# Designing a minibinder against AP complex subunit sigma

The target is AP complex subunit sigma: MIRFLLIQNKLGRTRLAKYFVHYDADQRHQLEKEVHRLVIGRNVKQTNFIEFRSHKIIYRRYAGLYFTICCDLNDNELAMLEAIHLFVETLNTYFETVCELNLIFDFHKVNLICDEVFLAGEIQETSKEVIINHVSQIDKF

The starting binder is: SKKREKALKKVLREIEESDNDEAYEKFIEIIEDLAENGDSETFYKIIEILDGTDIDEEIIEELKELQ

Predicted structure:
């Protein structure tokens, strides 16, 4: 089960946070700081996952942003990376090459796309084309 | 507007390519303020942080036209 999803910039500012397990405000703040510290120090030769407390952190750097999933130790890392890839590819198609500005100005659209991929902590069986069609129909109002 | 958004994306790309963390932080603060408050002076403030940098002058002229 996915416990949380974060998008952070290189300064550690959170652009998106989805918590699927209850954390209070102090816990969320500390988790966001600790995740940033862990992922910012990694280089390209290191793996895309880190054991974190009794869980796993799976991350991908993209467009100056860090996309991070925390999940259970027995969860499939490749499935998590594929879900991040789908999310990133959908953002790229919707925003014509996504960057941090899109997350700042259009955060509600980023959240809608995120929910199409990650509903209630579960990776959804969907496609980039399905997601874009759903989100684009909302814009017609 | 799409022209304004496109110009801002060019600025961000140039700042990221230059590895200028100070300019990046100032730019992001201006963008966050614009998103929250709708500040009409955003492009003027951005031009000021760029004035001491190696950024492409064509981008600066594009920003001046969008004021």
């Amino acid at each position: 089960m996915i416990r949380f999803l974060l998008i952070q910039n290189k300064l550690g500012r959170t652009r998106l946070a989805k918590y699927f397990v209850h954390y209070d405000a102090d816990q969320r703040h500390q988790l966001e700081k600790e995740v940033h510290r862990l992922v910012i120090g990694r280089n390209v030769k290191q793996t895309n996952f880190i054991e974190f407390r009794s869980h796993k952190i799976i991350y991908r750097r993209y467009a100056g942003l860090y996309f991070t999933i925390c999940c259970d130790l027995n969860d499939n890392e490749l499935a998590m990376l594929e879900a991040i890839h789908l999310f990133v590819e959908t953002l790229n198609t919707y925003f014509e090459t996504v960057c941090e500005l899109n997350l700042i100005f259009d955060f509600h659209k980023v959240n809608l796309i995120c929910d199409e991929v990650f509903l209630a902590g579960e990776i959804q069986e969907t496609s980039k084309e399905v997601i874009i069609n759903h989100v684009s129909q909302i814009d017609k109002f | 507007s799409k022209k304004r958004e496109k110009a801002l994306k060019k600025v961000l790309r140039e700042i990221e390519e230059s590895d200028n963390d100070e300019a990046y932080e100032k730019f992001i603060e201006i963008i966050e303020d614009l998103a929250e408050n709708g500040d009409s002076e955003t492009f003027y403030k951005i031009i000021e942080i760029l004035d001491g940098t190696d950024i492409d002058e064509e981008i600066i002229e594009e920003l001046k036209e969008l004021q």

Nothing here was measured: every structure and every effect on binding is a computed prediction.

## The binder's second helix

Problem: What happens when trial 1 makes K26R and L34Y in the binder's second helix?

Solution: The modelled interaction gets stronger, and this design becomes the reference, the one later mutations build on. Tyr34 rests against the target's Phe105 as leucine did, perhaps helped by ring-to-ring packing. Position 26 has no lasting target contact with either side chain, and the binder's Glu25 loses its salt bridge to the target's Arg13. Neither mutation is tested alone, so they share the credit.

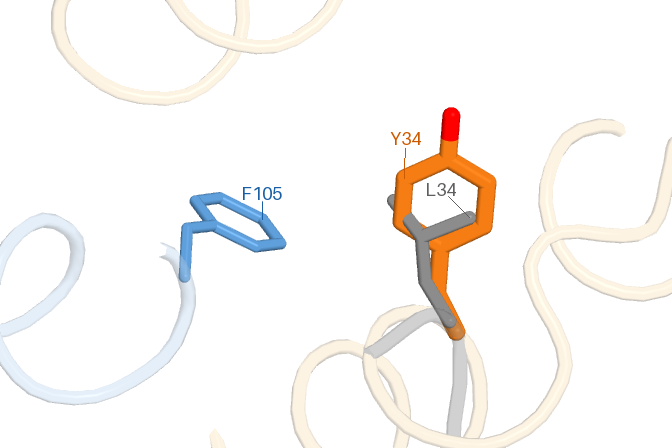
L34Y beside the target's Phe105, with the old side chain in gray, the new one in orange and the target in blue. Throughout, dashed lines are the polar contacts of just the one model drawn; the text counts only contacts that most of the models share.

Problem: Trial 2 adds E25D and I30L to the same helix. How does it compare?

Solution: Again the modelled interaction strengthens, and both mutations join the reference. Asp25 keeps the glutamate's contact with the target's Leu11 and restores the bridge to its Arg13, against which the binder's Ile28 now also packs. The shorter acid may place its charge better, although I30L, which makes no steady target contact, could contribute indirectly.

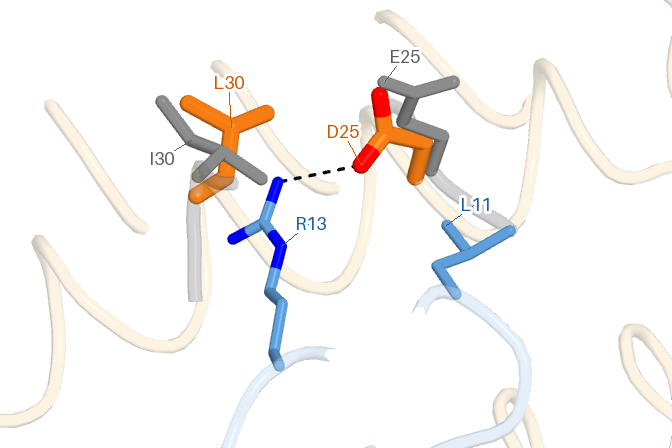
E25D and I30L, shown with the target's Leu11 and Arg13.

## Both helices around the target's Leu101

Problem: In the first helix, trial 3 combines L8A with K9Y. What follows?

Solution: The modelled interaction becomes much weaker, so the reference stays. The binder's Lys9 lay against the target's Cys99 and Leu101 and hydrogen-bonded to its Asn102. Tyrosine does the same and also reaches the target's Phe105. Ala8 packs on that ring too, where leucine only grazed it and Leu101. Yet the binder's Tyr24 loses its hydrogen bond to the target's Asn9, hinting that the fit has shifted.

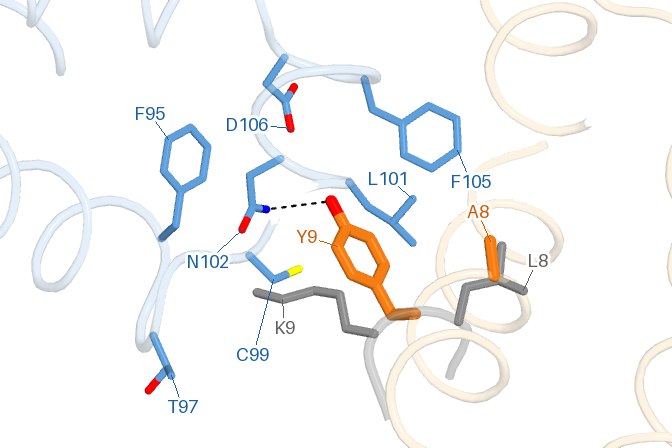
K9Y and L8A near the target's Cys99, Leu101, Asn102 and Phe105.

Problem: Trial 4 changes both helices, with E5R and I28F. What is the effect?

Solution: The pair weakens the modelled interaction and is dropped. Arg5 turns a likely repulsion with the target's Asp106 into a salt bridge. Phe28 keeps the isoleucine's contact with the target's Glu100 but trades its Arg13 for Leu101 and Ile104. Meanwhile the binder's Lys9 and Tyr24 lose hydrogen bonds to the target's Asn102 and Asn9, respectively. An attractive new charge pair may not repay disturbance elsewhere.

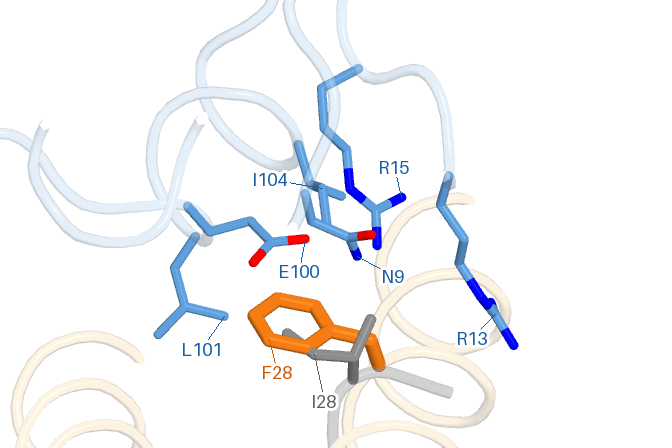
I28F among the target's Arg13, Glu100, Leu101 and Ile104.

Problem: What does K9Y do by itself in trial 5?

Solution: It makes the modelled interaction weaker, and lysine stays. The tyrosine again spreads onto the target's Phe105, while the binder's Tyr24 and Ile28 stop packing on the target's Asn9 and Arg13. The bulky ring may nudge the binder out of position. Since trial 3 fared worse still, L8A probably added a cost there.

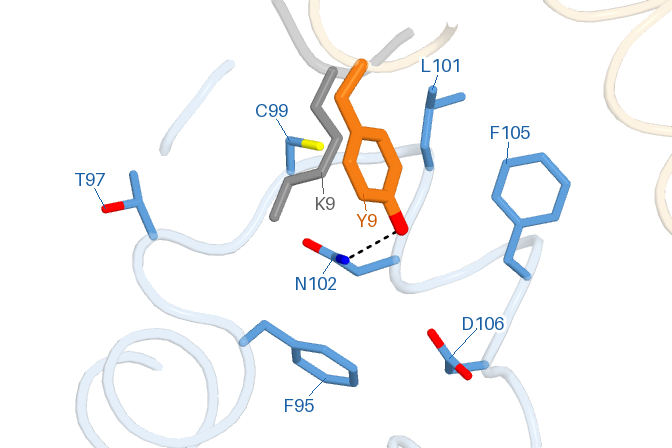
K9Y beside the target's Cys99, Leu101, Asn102 and Phe105.

Problem: How does trial 6 fare with the neighboring second-helix mutations Y24Q and D25E?

Solution: The modelled interaction weakens, and neither is kept. The binder's Tyr24 lay along the target's loop from Asn9 to Leu11 and hydrogen-bonded to its Asn9 and Glu100. Glutamine retains only the Leu11 contact, presumably lacking the ring's breadth and reach. Restoring Glu25 also gives up the bridge to the target's Arg13, so either mutation could be responsible.

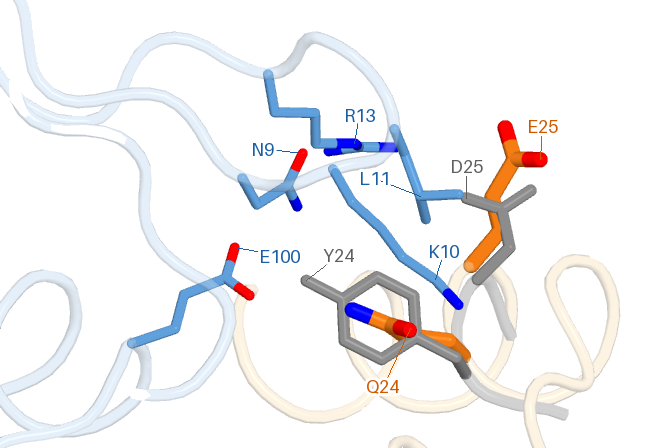
Y24Q and D25E with the target's Asn9, Lys10, Leu11, Arg13 and Glu100.

Problem: Trial 7 swaps a first-helix residue for its isomer, L8I. How much does that matter?

Solution: The modelled interaction is far weaker, and leucine remains. Ile8 packs against the target's Leu101, which leucine only brushed, but the binder's Lys9 loses its bond to the target's Asn102, and its Leu12 leaves the target's Cys99. These changes hardly explain so large a drop. Together with L8A, the result suggests that leucine's shape helps position the helix.

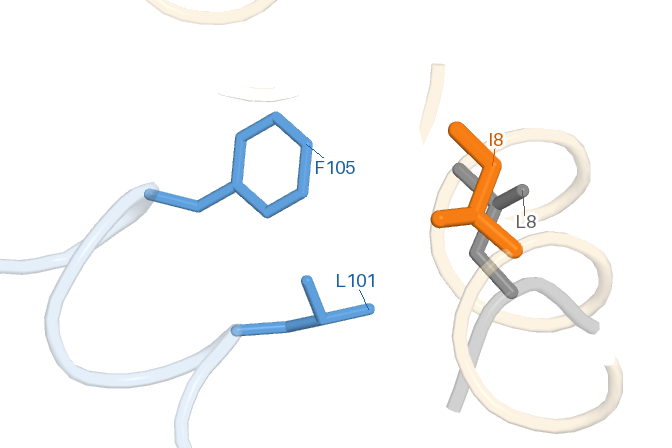
L8I next to the target's Leu101 and Phe105.

## Charged and polar positions

Problem: What comes of trial 8, with E16D in the first helix and E32G in the second?

Solution: A much weaker modelled interaction results, leaving the reference unchanged. Asp16 exchanges an awkward closeness to the target's Glu100 for a salt bridge with its Lys10. However, the binder's Glu32 bridged the target's Arg13 and Arg15, whereas glycine merely brushes its Ile104. Losing those bridges, along with glycine's tendency to loosen helices, is a plausible but unisolated cause.

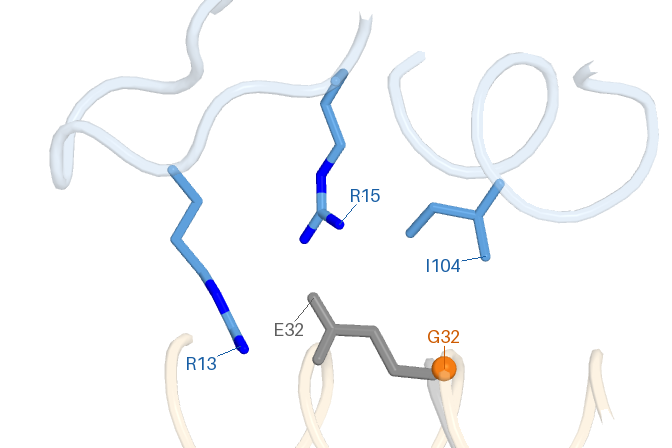
E32G with the target's Arg13, Arg15 and Ile104.

Problem: Trial 9 places aromatic rings on the second helix through D25W and A35Y. What changes?

Solution: The modelled interaction weakens sharply, and both are discarded. Trp25 still touches the target's Leu11 but cannot replace aspartate's bridge to its Arg13. Tyr35 extends alanine's contact with the target's Phe105 onto Ile104, while the binder's Tyr24 and Ile28 lose some packing. The missing charge, crowding by the rings, or both may be to blame.

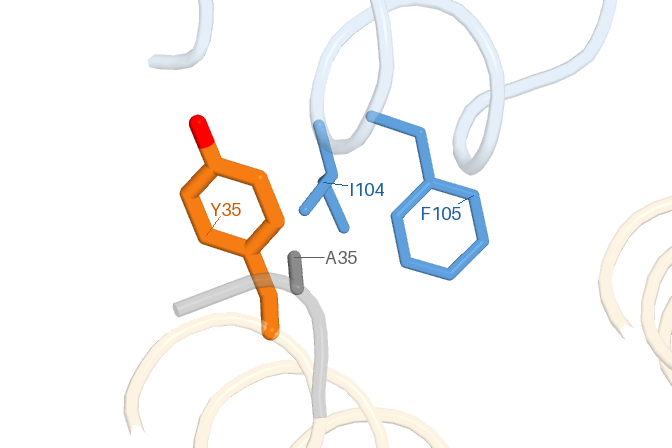
A35Y against the target's Ile104 and Phe105.

Problem: With E5W in the first helix and E32A in the second, where does trial 10 land?

Solution: Its modelled interaction is far weaker than that of the reference, which stands. Trp5 covers the target's Leu101, Asn102 and Phe105, where glutamate packed only on Phe105, and the binder's Lys9 loses its hold on the first two. Ala32 gives up the bridges to the target's Arg13 and Arg15. Alanine suits helices, so the shared result with trial 8 points toward the missing acid, though both trials carry another mutation.

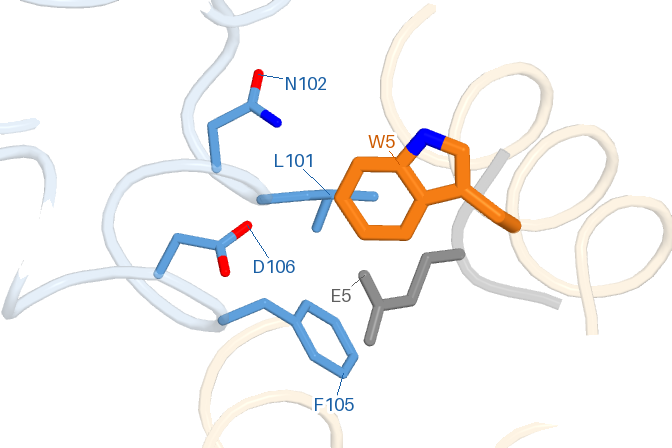
E5W near the target's Leu101, Asn102, Phe105 and Asp106.

Problem: Trial 11 trims a first-helix side chain with K9A. What does that do?

Solution: The modelled interaction is about the same, and the reference keeps lysine. Alanine only skims the target's Cys99 and Leu101 and cannot hydrogen-bond to its Asn102. A new bridge from the binder's Lys2 to the target's Asp106 may compensate. The lysine's bond thus seems dispensable, and this position appears to accept a smaller residue more readily than a ring.

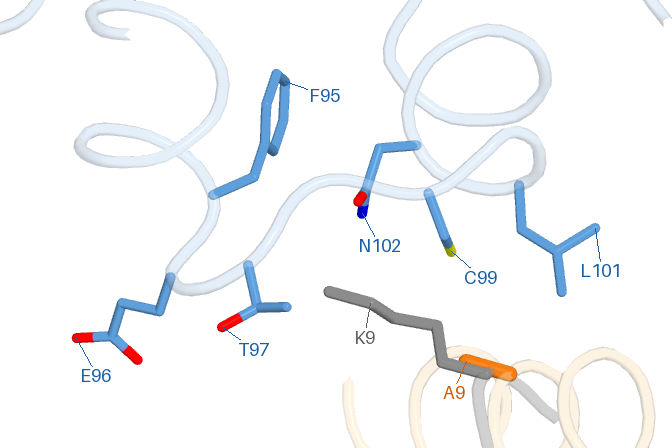
K9A with the target's Cys99, Leu101 and Asn102.

## The nonpolar patch and nearby loops

Problem: How does the second helix take I31F in trial 12?

Solution: The modelled interaction gets weaker, so isoleucine is retained. Both side chains sit against the target's Leu101, Ile104 and Phe105, but with phenylalanine the binder's Tyr34 loses contact with Phe105. The patch seems already well filled, so a larger group may displace a neighbor.

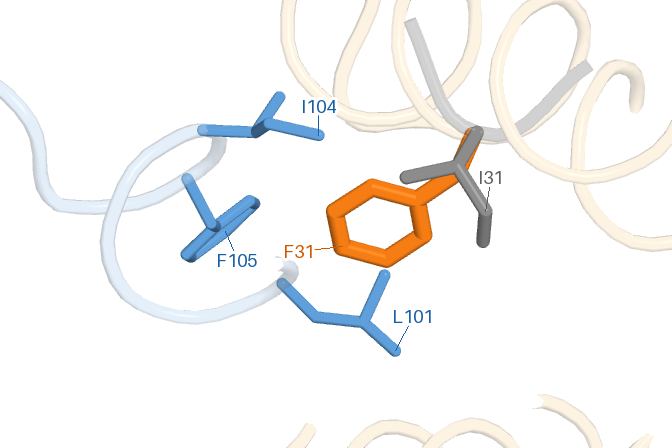
I31F against the target's Leu101, Ile104 and Phe105.

Problem: Trial 13 makes I28L and A35G, both in the second helix. What is the result?

Solution: Weakening of the modelled interaction rules this pair out. Leu28 keeps isoleucine's contact with the target's Glu100 but misses its Arg13, as phenylalanine did. Gly35 scarcely reaches the target's Phe105, on which alanine rested, and the binder's Tyr24 lets go of the target's Asn9. Either mutation might loosen the helix's seating.

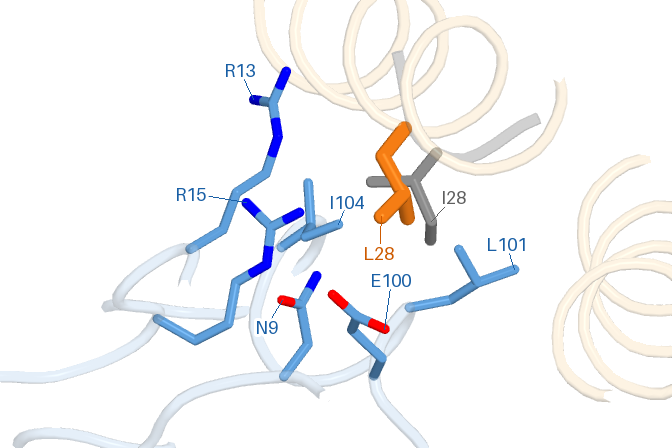
I28L among the target's Arg13, Glu100, Leu101 and Ile104.

Problem: What happens in trial 14, when E5R is paired with E16P in the first helix?

Solution: The modelled interaction becomes much weaker, and the reference holds. Arg5 touches the target's Phe105 but this time forms no bridge to its Asp106. Pro16 removes the like charge near the target's Glu100 and only grazes its Lys10 and Gly64. Proline lacks the backbone hydrogen a helix needs, so distortion may explain why the binder's Lys9 and Tyr24 lose hydrogen bonds, although that also happened in the other E5R trial.

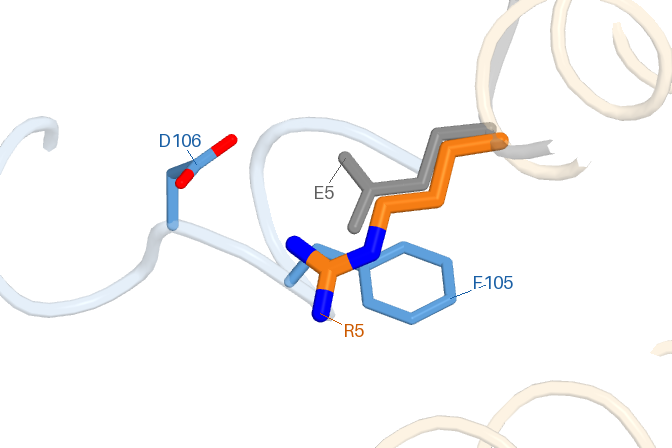
E5R beside the target's Phe105 and Asp106.

Problem: Trial 15 removes a second-helix charge with D21A. Does it register?

Solution: The modelled interaction is essentially unchanged, and aspartate stays in the reference. Its salt bridge to the target's Lys10 disappears, and alanine makes no lasting contact. That bridge apparently contributes little, perhaps because water competes for both charges.

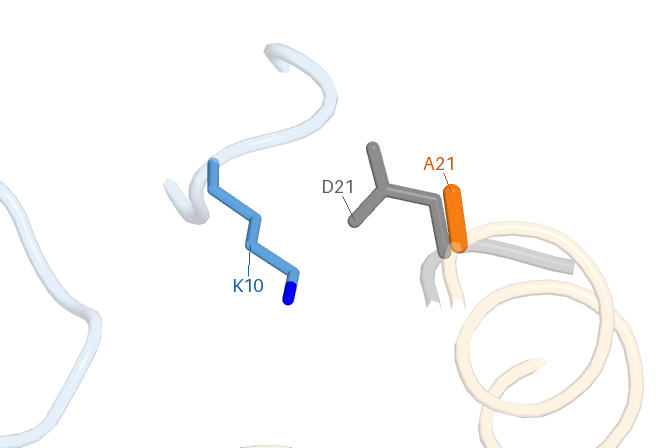
D21A with the target's Lys10.

Problem: Trial 16 makes a first-helix position polar with L12N. How does the interface respond?

Solution: The modelled interaction gets stronger, and the mutation is carried forward. Asn12 packs on the target's Cys99 and Leu101 as leucine did, and adds hydrogen bonds to the backbone of its Glu100 and Leu101. The binder's Glu16 now meets the target's Lys10 and no longer crowds its Glu100, while the binder's Lys9 loses its bond to the target's Asn102. A short amide probably suits this spot because it satisfies backbone groups without sacrificing packing.

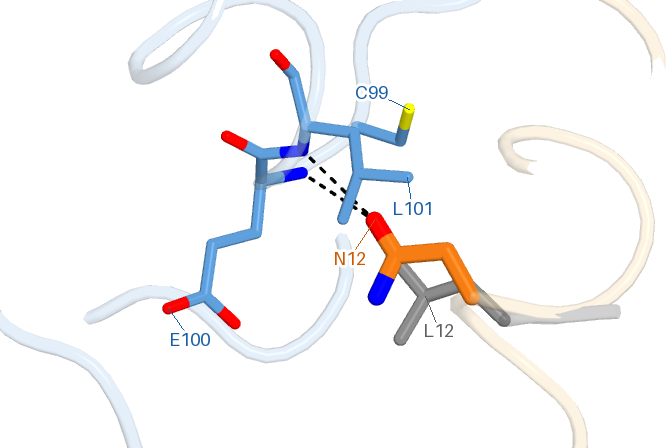
L12N with the target's Cys99, Glu100 and Leu101.

## What the target asks of a binder

The best design carries L12N, E25D, K26R, I30L and L34Y. Its interface is confidently predicted, and its modelled interaction is much stronger than at the start.

Its sequence is: SKKREKALKKVNREIEESDNDEAYDRFIELIEDYAENGDSETFYKIIEILDGTDIDEEIIEELKELQ

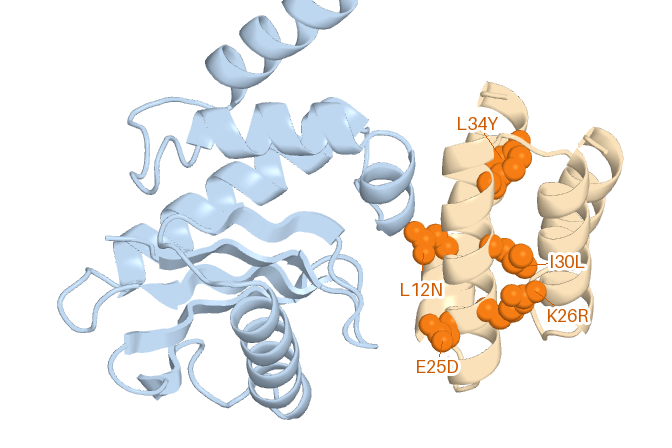
The final complex, with the target in pale blue, the binder in pale orange and side chains that differ from the start as orange spheres.

The predictions favor close-fitting coverage of the target's Leu101, Ile104 and Phe105, supplied by the binder's Phe27, Ile31, Tyr34 and Ala35, with leucine retained at position 8. Next to this patch, they favor asparagine at binder position 12 to bond with the target's backbone.

On the evidence of paired mutations, they also favor the binder's Tyr24 between the target's Asn9 and Glu100, its Ile28 against the target's Arg13 and Glu100, and its acidic Asp25 and Glu32 at the target's Arg13, with Glu32 also reaching Arg15. The side chains of the binder's Lys9 and Asp21 appear less important.

They disfavor isoleucine at binder position 8, tyrosine at 9 and phenylalanine at 31. Less certainly, they disfavor large rings at 5, 25, 28 and 35, arginine at 5, and glycine or proline within the helices.